# Reading a Binding Surface on Superoxide Dismutase [Cu-Zn]

The patch of Superoxide dismutase [Cu-Zn] covered by this small binder is a mixed surface. Loops rich in glycine and proline sit beside short stretches of strand, with acidic and basic side chains scattered among them. The binder, 64 residues long, lays two helices across it. Every structure and every effect on binding described here is computed from models; nothing has been tested at the bench.

Target sequence: MKMRIYLGLLTLLAGQLLRAEVLTVDLHNIDDRGVGTGLGSLTFSERSGGLLIQHELGRLPPGAHGFHLHENPSCDPGEKDGAVQPGWSAGNHYDPAKSDRHEGPQGTGHLGDLPILNVDEAGRAIGAVTAPRLKMSDLKGRAVIIHAGSDTYSDEPEKGGGGGARIACGVIQ

Starting binder sequence: MLTRYQRSMLRAFAFYVRLYLDSPSDDLRNYLRRMYNSMFAGRSDTPSDREFRRRMEELIRQVQ

Modelled complex:
């Protein structure tokens, strides 16, 4: 009697634990009309040093790109200063502490500020970065955005690290 | 004289034009044309904006 009940509970618990360990998000190019061509995916998992973000992406401009978790689960365009901007409905960088500072992945600013995403000369980003302050519980209800330019990890000389236009996005459900 | 924003957008645009020329597709052509058109909405006509427009026009002419 006790052995059969225990076995059933262990099976259910193991199944639930396995489902909670990994989250995959598809990324797409974005423009002023919304979501476009798929670029590949990100895979999130917890590690002892923070949140591991594995990426297998293509069709991105070579170089370093600003890479951030944004507060809203939308990749839709929005209006800024009288002009339609791609991905603007995602809102600002995820900042639950309301720090209002852009200080990179290891600072005390926006929690959604991730390590720079590096794209090789073939337009591929295949590898991983670690976000030391981020947890799986921070992801649901947000969007991930890749910017056209790099990231200074500072609000100087430009606010938000200077990455500029939003060129890729994925909703985290 | 180009801004940091304009330089990053030119690099991105030039990359997608190169992809198009290597392997043309309707999806990529449409993406390039929308990206081109979105860069000038609501903009002023500064000297840097005119140079940016000229460079973008040179690139988009390669997209058939």
């Amino acid at each position: 009697m006790k052995m059969r009940i225990y076995l059933g509970l262990l099976t259910l618990l193991a199944g639930q634990l396995l489902r909670a360990e990994v989250l995959t998000v598809d990324l797409h190019n974005i423009d002023d009309r919304g979501v476009g061509t798929g670029l590949g995916s990100l895979t999130f998992s917890e590690r002892s040093g923070g949140l591991l973000i594995q990426h297998e992406l293509g069709r991105l401009p070579p170089g370093a790109h600003g890479f951030h978790l944004h507060e809203n689960p939308s990749c839709d365009p929005g209006e800024k200063d009288g002009a339609v901007q791609p991905g603007w409905s995602a809102g600002n960088h995820y900042d639950p502490a309301k720090s209002d500072r852009h200080e990179g992945p290891q600072g005390t600013g926006h929690l959604g500020d991730l390590p720079i995403l590096n794209v090789d000369e073939a337009g591929r980003a295949i590898g991983a970065v670690t976000a030391p302050r981020l947890k799986m519980s921070d992801l649901k209800g947000r969007a991930v955005i890749i910017h056209a330019g790099s990231d200074t990890y500072s609000d100087e000389p430009e606010k938000g690290g200077g990455g500029g236009a939003r060129i890729a996005c994925g909703v985290i459900q | 004289m180009l801004t940091r924003y304009q330089r990053s957008m030119l690099r991105a645009f030039a990359f997608y034009v190169r992809l198009y020329l290597d392997s043309p597709s309707d999806d990529l052509r449409n993406y390039l044309r929308r990206m081109y058109n979105s860069m000038f909405a609501g903009r002023s006509d500064t000297p840097s904006d005119r140079e940016f427009r000229r460079r973008m026009e040179e690139l988009i002419r390669q997209v058939q």

In the starting model, binder helix 1 runs from the target's E158 and glycine loop, past A148 and A165, to a greasy patch around L60, P61 and P62. Helix 2 covers N29, D31, R33 and D32. Binder residues R4, F15, Y16 and R34 make many of the contacts.

## R4F + S8Q + Y31N

What happens when three helix positions change together? In the starting design, binder R4 forms a salt bridge with target E158 and its side chain hydrogen-bonds to the backbone of G162. S8 rests on A148, and Y31 covers N29 and D31.

Predicted affinity falls sharply, and the model no longer settles on a reliable binding arrangement. The starting design remains the current lead. Losing the positive charge opposite E158 probably hurts, though the three substitutions can't be separated.

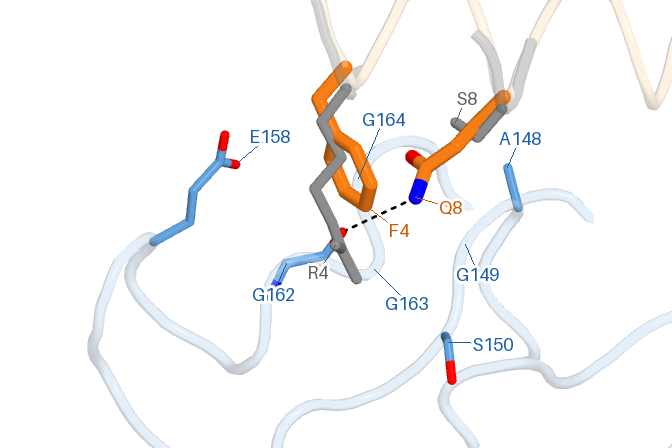
Close-up of R4F and S8Q near target residues A148, E158 and G162, with old side chains gray, new ones orange and the target blue. Each close-up shows one of several predicted models, with close polar atoms joined by dashes; some don't hold up in repeat predictions, and the text doesn't count them.

## Y5E + F15Y

Can helix 1 take more polar side chains at these two places? Binder Y5 lies against target G164 and A165, while F15 spreads over R59, L60, P61, P62 and G123.

Predicted affinity rises, so this candidate becomes the current lead. E5 now touches only G164, and Y15 covers the same five residues as before. The contacts don't show where the gain comes from.

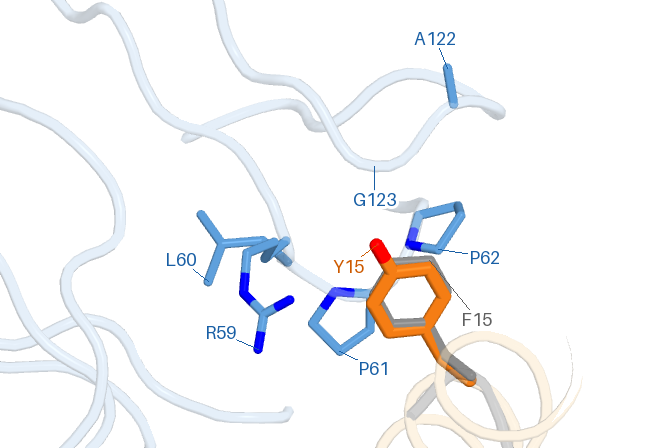
Close-up of F15Y beside target residues R59, L60, P61, P62 and G123.

## Y15W + L19M

Would a larger aromatic ring at 15 and a more flexible side chain at 19 suit the same patch? Binder Y15 covers R59, L60, P61, P62 and G123; L19 leans on R59.

Predicted affinity falls, and the current lead stays. Yet W15 and M19 touch the same target residues as their predecessors, so the contacts leave the drop unexplained.

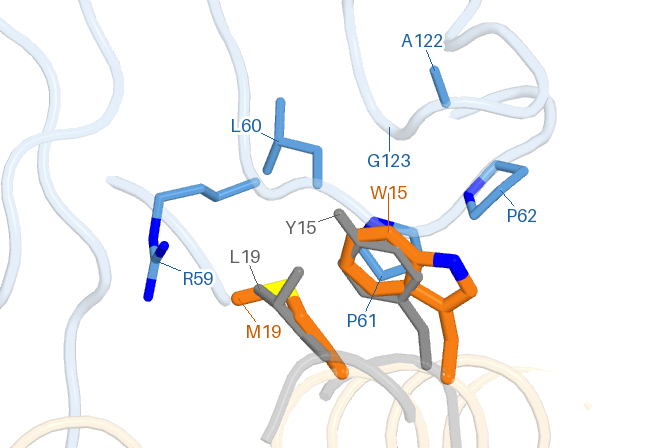
Close-up of Y15W and L19M beside target residues R59, L60, P61 and P62.

## R4E + A12M + Y31R

What if the charge at position 4 is reversed while 12 and 31 grow longer side chains? Binder R4 pairs with target E158 and lies against G162, A12 sits on P61, and Y31 covers N29 and D31.

This candidate loses its dependable pose, and predicted affinity drops a long way. The lead is unchanged. A negative E4 would likely repel E158, but the other two substitutions may share the blame.

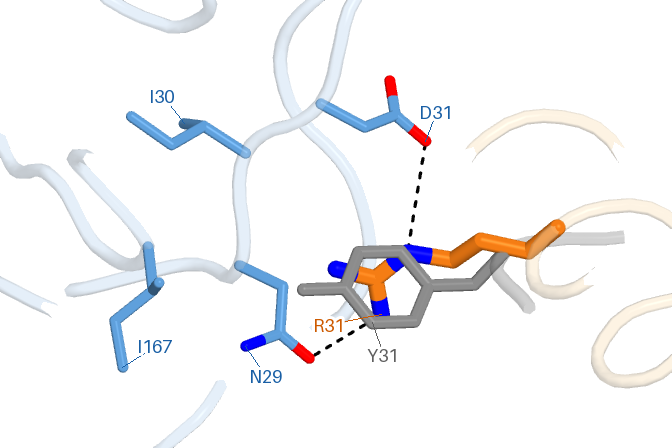
Close-up of Y31R near target residues N29, I30, D31 and I167.

## M9D + Y15W + M39Y

How does the interface respond to an acid at 9, tryptophan at 15 and tyrosine at 39? In the current lead, binder M9 only grazes target A165, Y15 covers the proline patch, and M39 has no lasting contact.

Predicted affinity rises, and this candidate takes over as the current lead. The D9 side chain hydrogen-bonds to the backbone of A165, Y39 rests on that same residue, and W15 keeps all of Y15's contacts. E5 gains contacts with E158 and G162, while S8 loses A148 and L19 loses R59. The new contacts at A165 may help, but no single substitution can claim the gain.

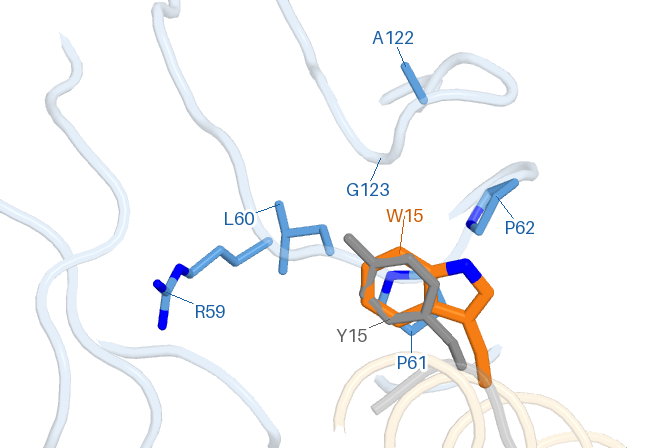
Close-up of Y15W over target residues R59, L60, P61, P62 and G123.

## T3H + D9F + Y16W

Can bulkier rings replace polar side chains along helix 1? Binder T3, in the loop before the helix, just brushes target E158. D9 bonds to the backbone of A165. Y16 hydrogen-bonds to N29 and to the backbone of R59, and also lies on P61.

Predicted affinity falls, leaving the lead in place. H3 has no steady contact, and F9 touches A165 without the hydrogen bond. W16 adds I167 but gives up N29. Those two lost hydrogen bonds are a plausible cause.

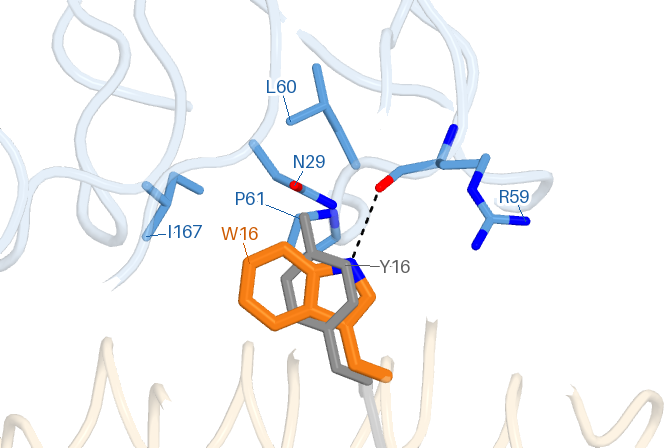
Close-up of Y16W near target residues N29, R59, P61 and I167.

## T3A + E5K

Does a positive charge at position 5 work better near an acidic target residue? Binder E5 sits against target E158, G162 and G164, with its backbone hydrogen-bonded to E158 despite the like charges. T3 grazes E158.

Predicted affinity falls, and the lead holds. K5 touches the same three residues but loses the backbone bond, while A3 still only grazes E158. Opposite charge looks favorable on paper, so the contacts don't settle why this candidate does worse.

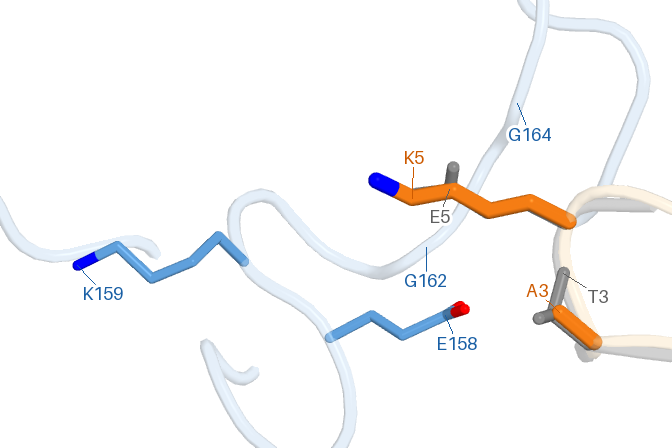
Close-up of E5K and T3A near target residues E158, G162 and G164.

## E5K + A12M

What if lysine at 5 comes with a longer side chain at 12? Binder E5 has the E158, G162 and G164 contacts just described, and small A12 nestles against target P61 and A148.

Predicted affinity falls steeply, with no trustworthy pose, so the current lead carries on. Methionine may be too large for the space alanine fills, although this pair doesn't isolate it.

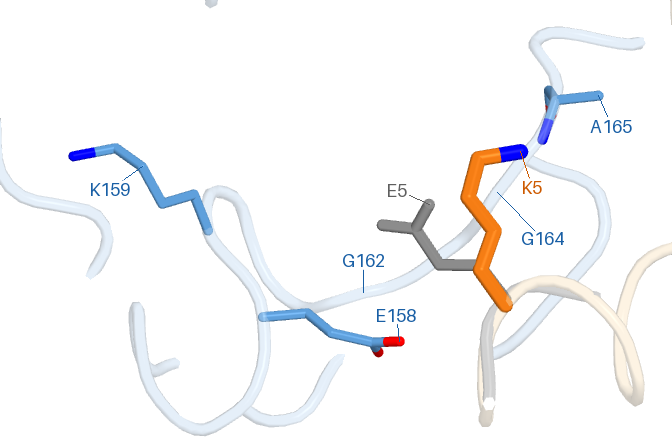
Close-up of E5K, laid onto the earlier pose, near target residues E158, G162 and G164.

## R4E + S38T + Y39F

How much do one reversed charge, one added methyl group and one missing hydroxyl matter? Binder R4 bonds through its backbone to target E158 and through its side chain to the backbones of G161 and G162. S38 makes a backbone bond to Q85 and touches P86; Y39 lies on A165.

Predicted affinity drops far below the lead, which stays. E4 keeps only the backbone bond. T38 holds on to Q85 and P86 and adds D32, while F39 merely skims A165. Repulsion between E4 and E158 is a likely contributor.

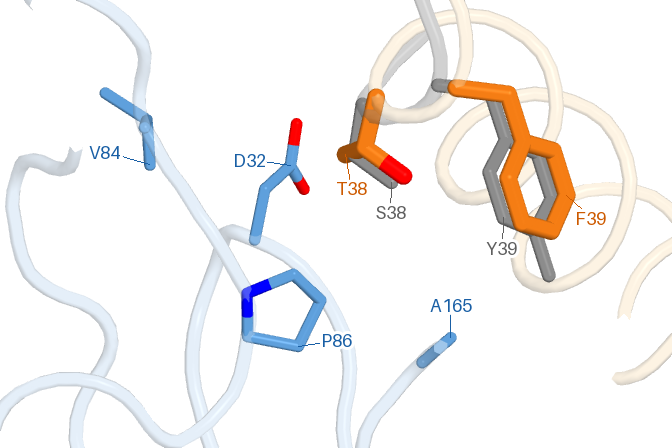
Close-up of S38T and Y39F near target residues D32, P86 and A165.

## S8L + R34Y

Could helix 2 trade a charged side chain for an aromatic one? Binder R34 forms a salt bridge with target D31 and also touches D32 and R33, the latter a like charge. S8 grazes A148, G149 and G163.

The binder shifts to a different pose, and predicted affinity falls heavily; the lead is kept. Y34 now lies over R59, L60, P61, P62, A122 and G123, with a side-chain bond to the backbone of A122, while L8 only brushes T37. Tyrosine cannot replace the salt bridge to D31, which may be why the original pose is lost.

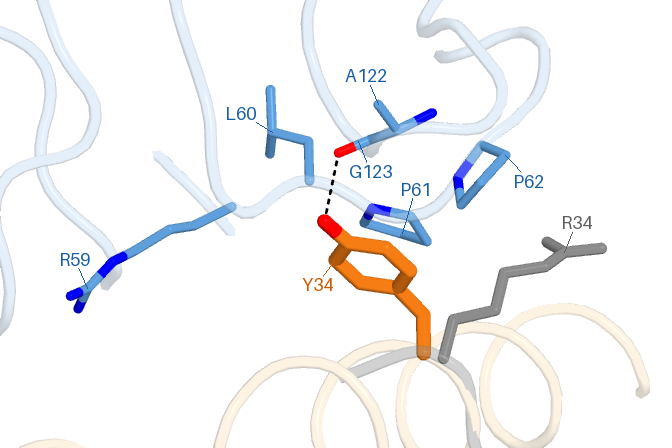
Close-up of R34Y, with the old binder laid onto the new pose, near target residues R59, L60, P61, P62 and A122.

## E5D + M35H

Is a shorter acid at 5 any different, with histidine at 35? Binder E5 still sits by target E158, G162 and G164, and M35 covers D31 and P86.

Predicted affinity falls, so the lead does not change. D5 gains side-chain bonds to the backbones of G163 and G164 but remains a negative charge beside E158. H35 makes only glancing contacts, including P86 and I167. Weaker coverage by H35 may contribute.

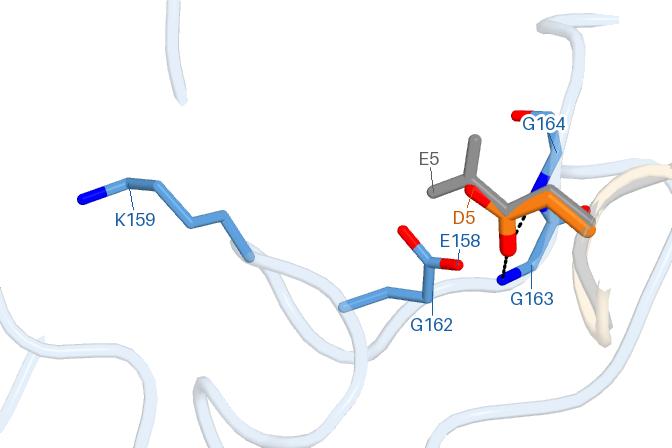
Close-up of E5D near target residues E158, G162, G163 and G164.

## E5Y + D9W + G42M

What do three larger side chains do? Binder E5 touches target E158, G162 and G164, D9 bonds to the backbone of A165, and loop residue G42 barely reaches A83.

Although contacts appear in several places, predicted affinity falls and the lead survives. Y5 covers G164 and A165, W9 lies on A165, and M42 reaches A83 and Q85. Elsewhere, M35 loses D31 and P86. Tryptophan's loss of the D9 hydrogen bond may outweigh its added bulk.

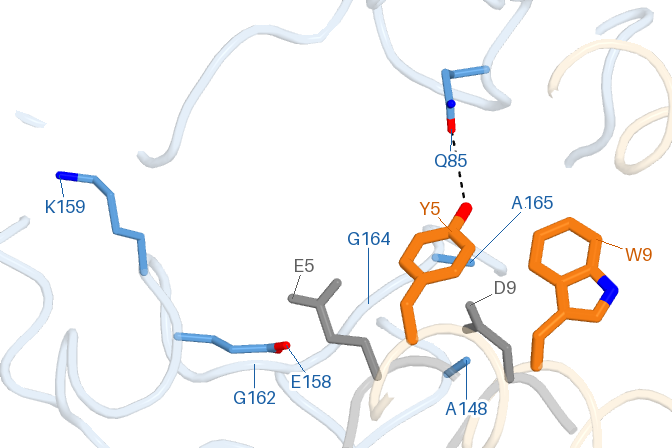
Close-up of E5Y and D9W near target residues A148, E158, G164 and A165.

## Y31G + S38L + Y39G

How much does helix 2 rely on its side chains? Binder Y31 covers target N29 and D31, S38 bonds through its backbone to Q85 and touches P86, and Y39 rests on A165.

Predicted affinity collapses and no convincing pose remains; the lead stands. Glycine has no side chain with which to cover the target, a likely loss at both 31 and 39, though S38L changes at the same time.

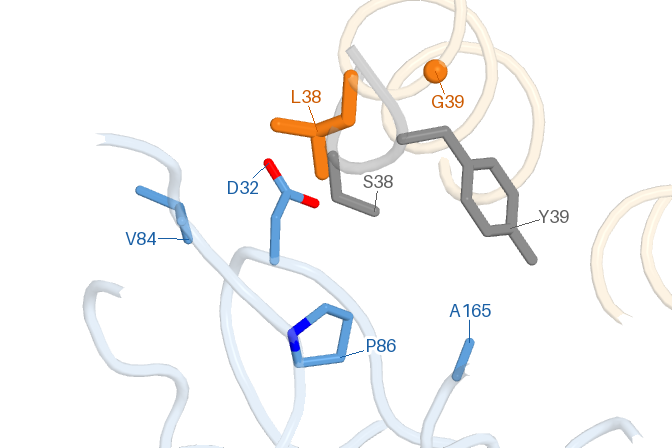
Close-up of S38L and Y39G near target residues D32, P86 and A165.

## E5I + F40L

What if position 5 carries no charge at all? Binder E5 sits among target E158, G162 and G164, its negative charge close to that of E158. F40 has no steady target contact.

Predicted affinity rises, and this candidate becomes the current lead. I5 lies against E158 and G162, and L40 still touches nothing lastingly. Relief from the like-charge clash is a reasonable explanation, but F40L may also play a part.

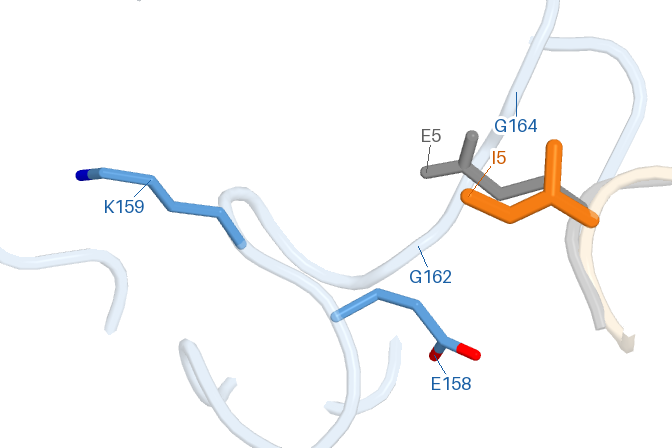
Close-up of E5I near target residues E158, G162 and G164.

## Y16F + S38Q

Does the hydroxyl on Y16 matter? Binder Y16 hydrogen-bonds to target N29 and to the backbone of R59, and lies on R59 and P61. S38 bonds through its backbone to Q85 and touches P86.

Predicted affinity falls sharply, the pose becomes unreliable, and the lead remains. Phenylalanine cannot make tyrosine's side-chain hydrogen bonds, which probably counts against it; the share owed to S38Q is unknown.

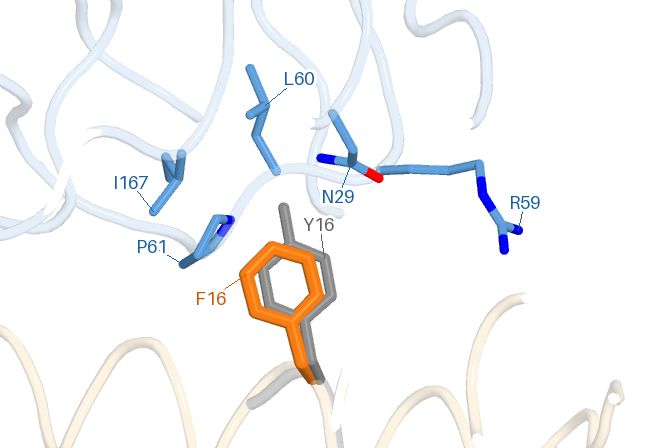
Close-up of Y16F near target residues N29, R59, P61 and I167.

## I5S + Y31L

Can a small polar residue at 5 and an aliphatic one at 31 do the same jobs? Binder I5 lies on target E158 and G162, while Y31 covers N29 and D31.

Predicted affinity is essentially level, and the current lead is retained. S5 hydrogen-bonds to E158 through both backbone and side chain, but L31 only grazes N29 and D31. R4 gives up its salt bridge with E158 and touches T152 instead. New bonds at 5 may offset losses elsewhere.

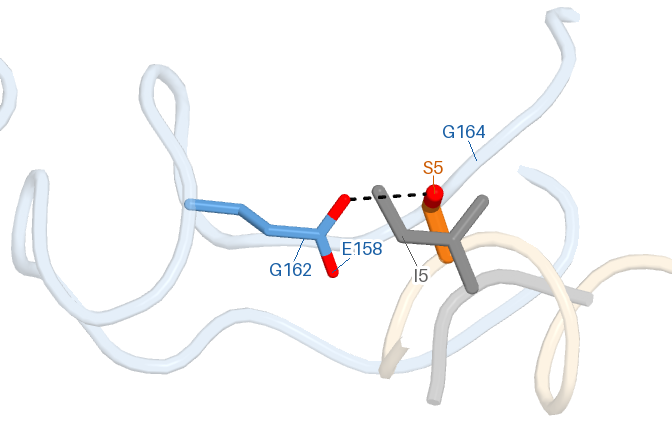
Close-up of I5S near target residues E158, G162 and G164.

## R4I + A12M + R34K

What happens when both arginines and the small alanine change? Binder R4 pairs with target E158 and touches P157. A12 sits on P61 and A148, and R34 pairs with D31 beside D32 and R33.

The pose shifts and predicted affinity falls far, so the lead stays put. I4 and K34 find no steady contact, while M12 moves onto N29 and R59. Isoleucine cannot form R4's salt bridge, a probable part of the loss.

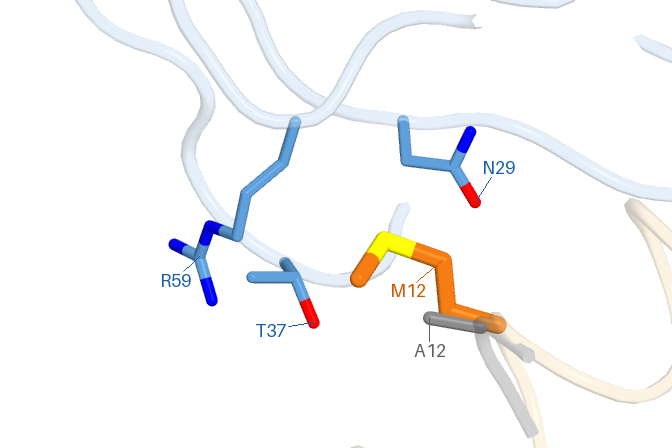
Close-up of A12M, with the old binder laid onto the new pose, near target residues N29, T37 and R59.

## W15E + D27E

Will the proline patch accept a charge? Binder W15 spreads over target R59, L60, P61, P62 and G123, and D27 on helix 2 just grazes T37.

Predicted affinity plunges, no dependable pose emerges, and the lead is unchanged. A charged glutamate is probably a poor match for nonpolar L60, P61 and P62, though D27E comes along with it.

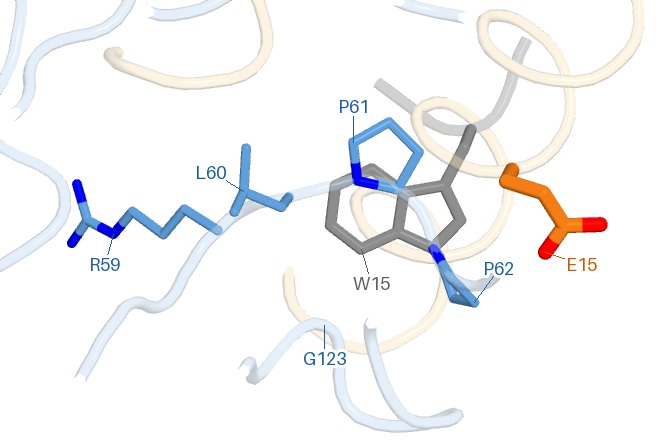
Close-up of W15E near target residues R59, L60, P61, P62 and G123.

## The design that emerges

The overall best is the candidate that introduced E5I + F40L. Relative to the start it carries Y5I, M9D, F15W, M39Y and F40L, and its predicted affinity is far higher.

Final binder sequence: MLTRIQRSDLRAFAWYVRLYLDSPSDDLRNYLRRMYNSYLAGRSDTPSDREFRRRMEELIRQVQ

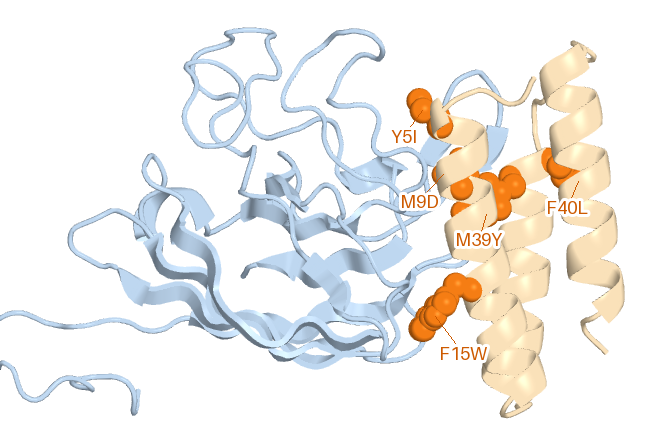
The whole final complex, with the target pale blue, the binder pale orange and the side chains that differ from the start shown as orange spheres.

## What this target wants from a binder

The predictions favor arginine at binder position 4, facing target E158; phenylalanine, glutamate and isoleucine there all accompany large losses. Position 5 is more tolerant. Isoleucine appears in the best design and serine in one that ranks level with it, while acids sit awkwardly beside E158 and lysine brings no gain.

At 9, a side chain that bonds to the backbone of A165 looks better than a bulky ring. At 12, small alanine is the safer choice, since every candidate with methionine fares far worse. Position 15 calls for a broad aromatic over L60, P61 and P62, and a charge there is best avoided. Y16 seems to earn its place through both its ring and its hydrogen bonds.

On helix 2, R34 suits D31, and neither tyrosine nor lysine stands in for it. Y31 looks useful, though leucine may be tolerated. S38 and Y39 are best left alone near P86 and A165.

Nearly all these substitutions were modeled in groups, so each lesson is a leaning to test, not a rule.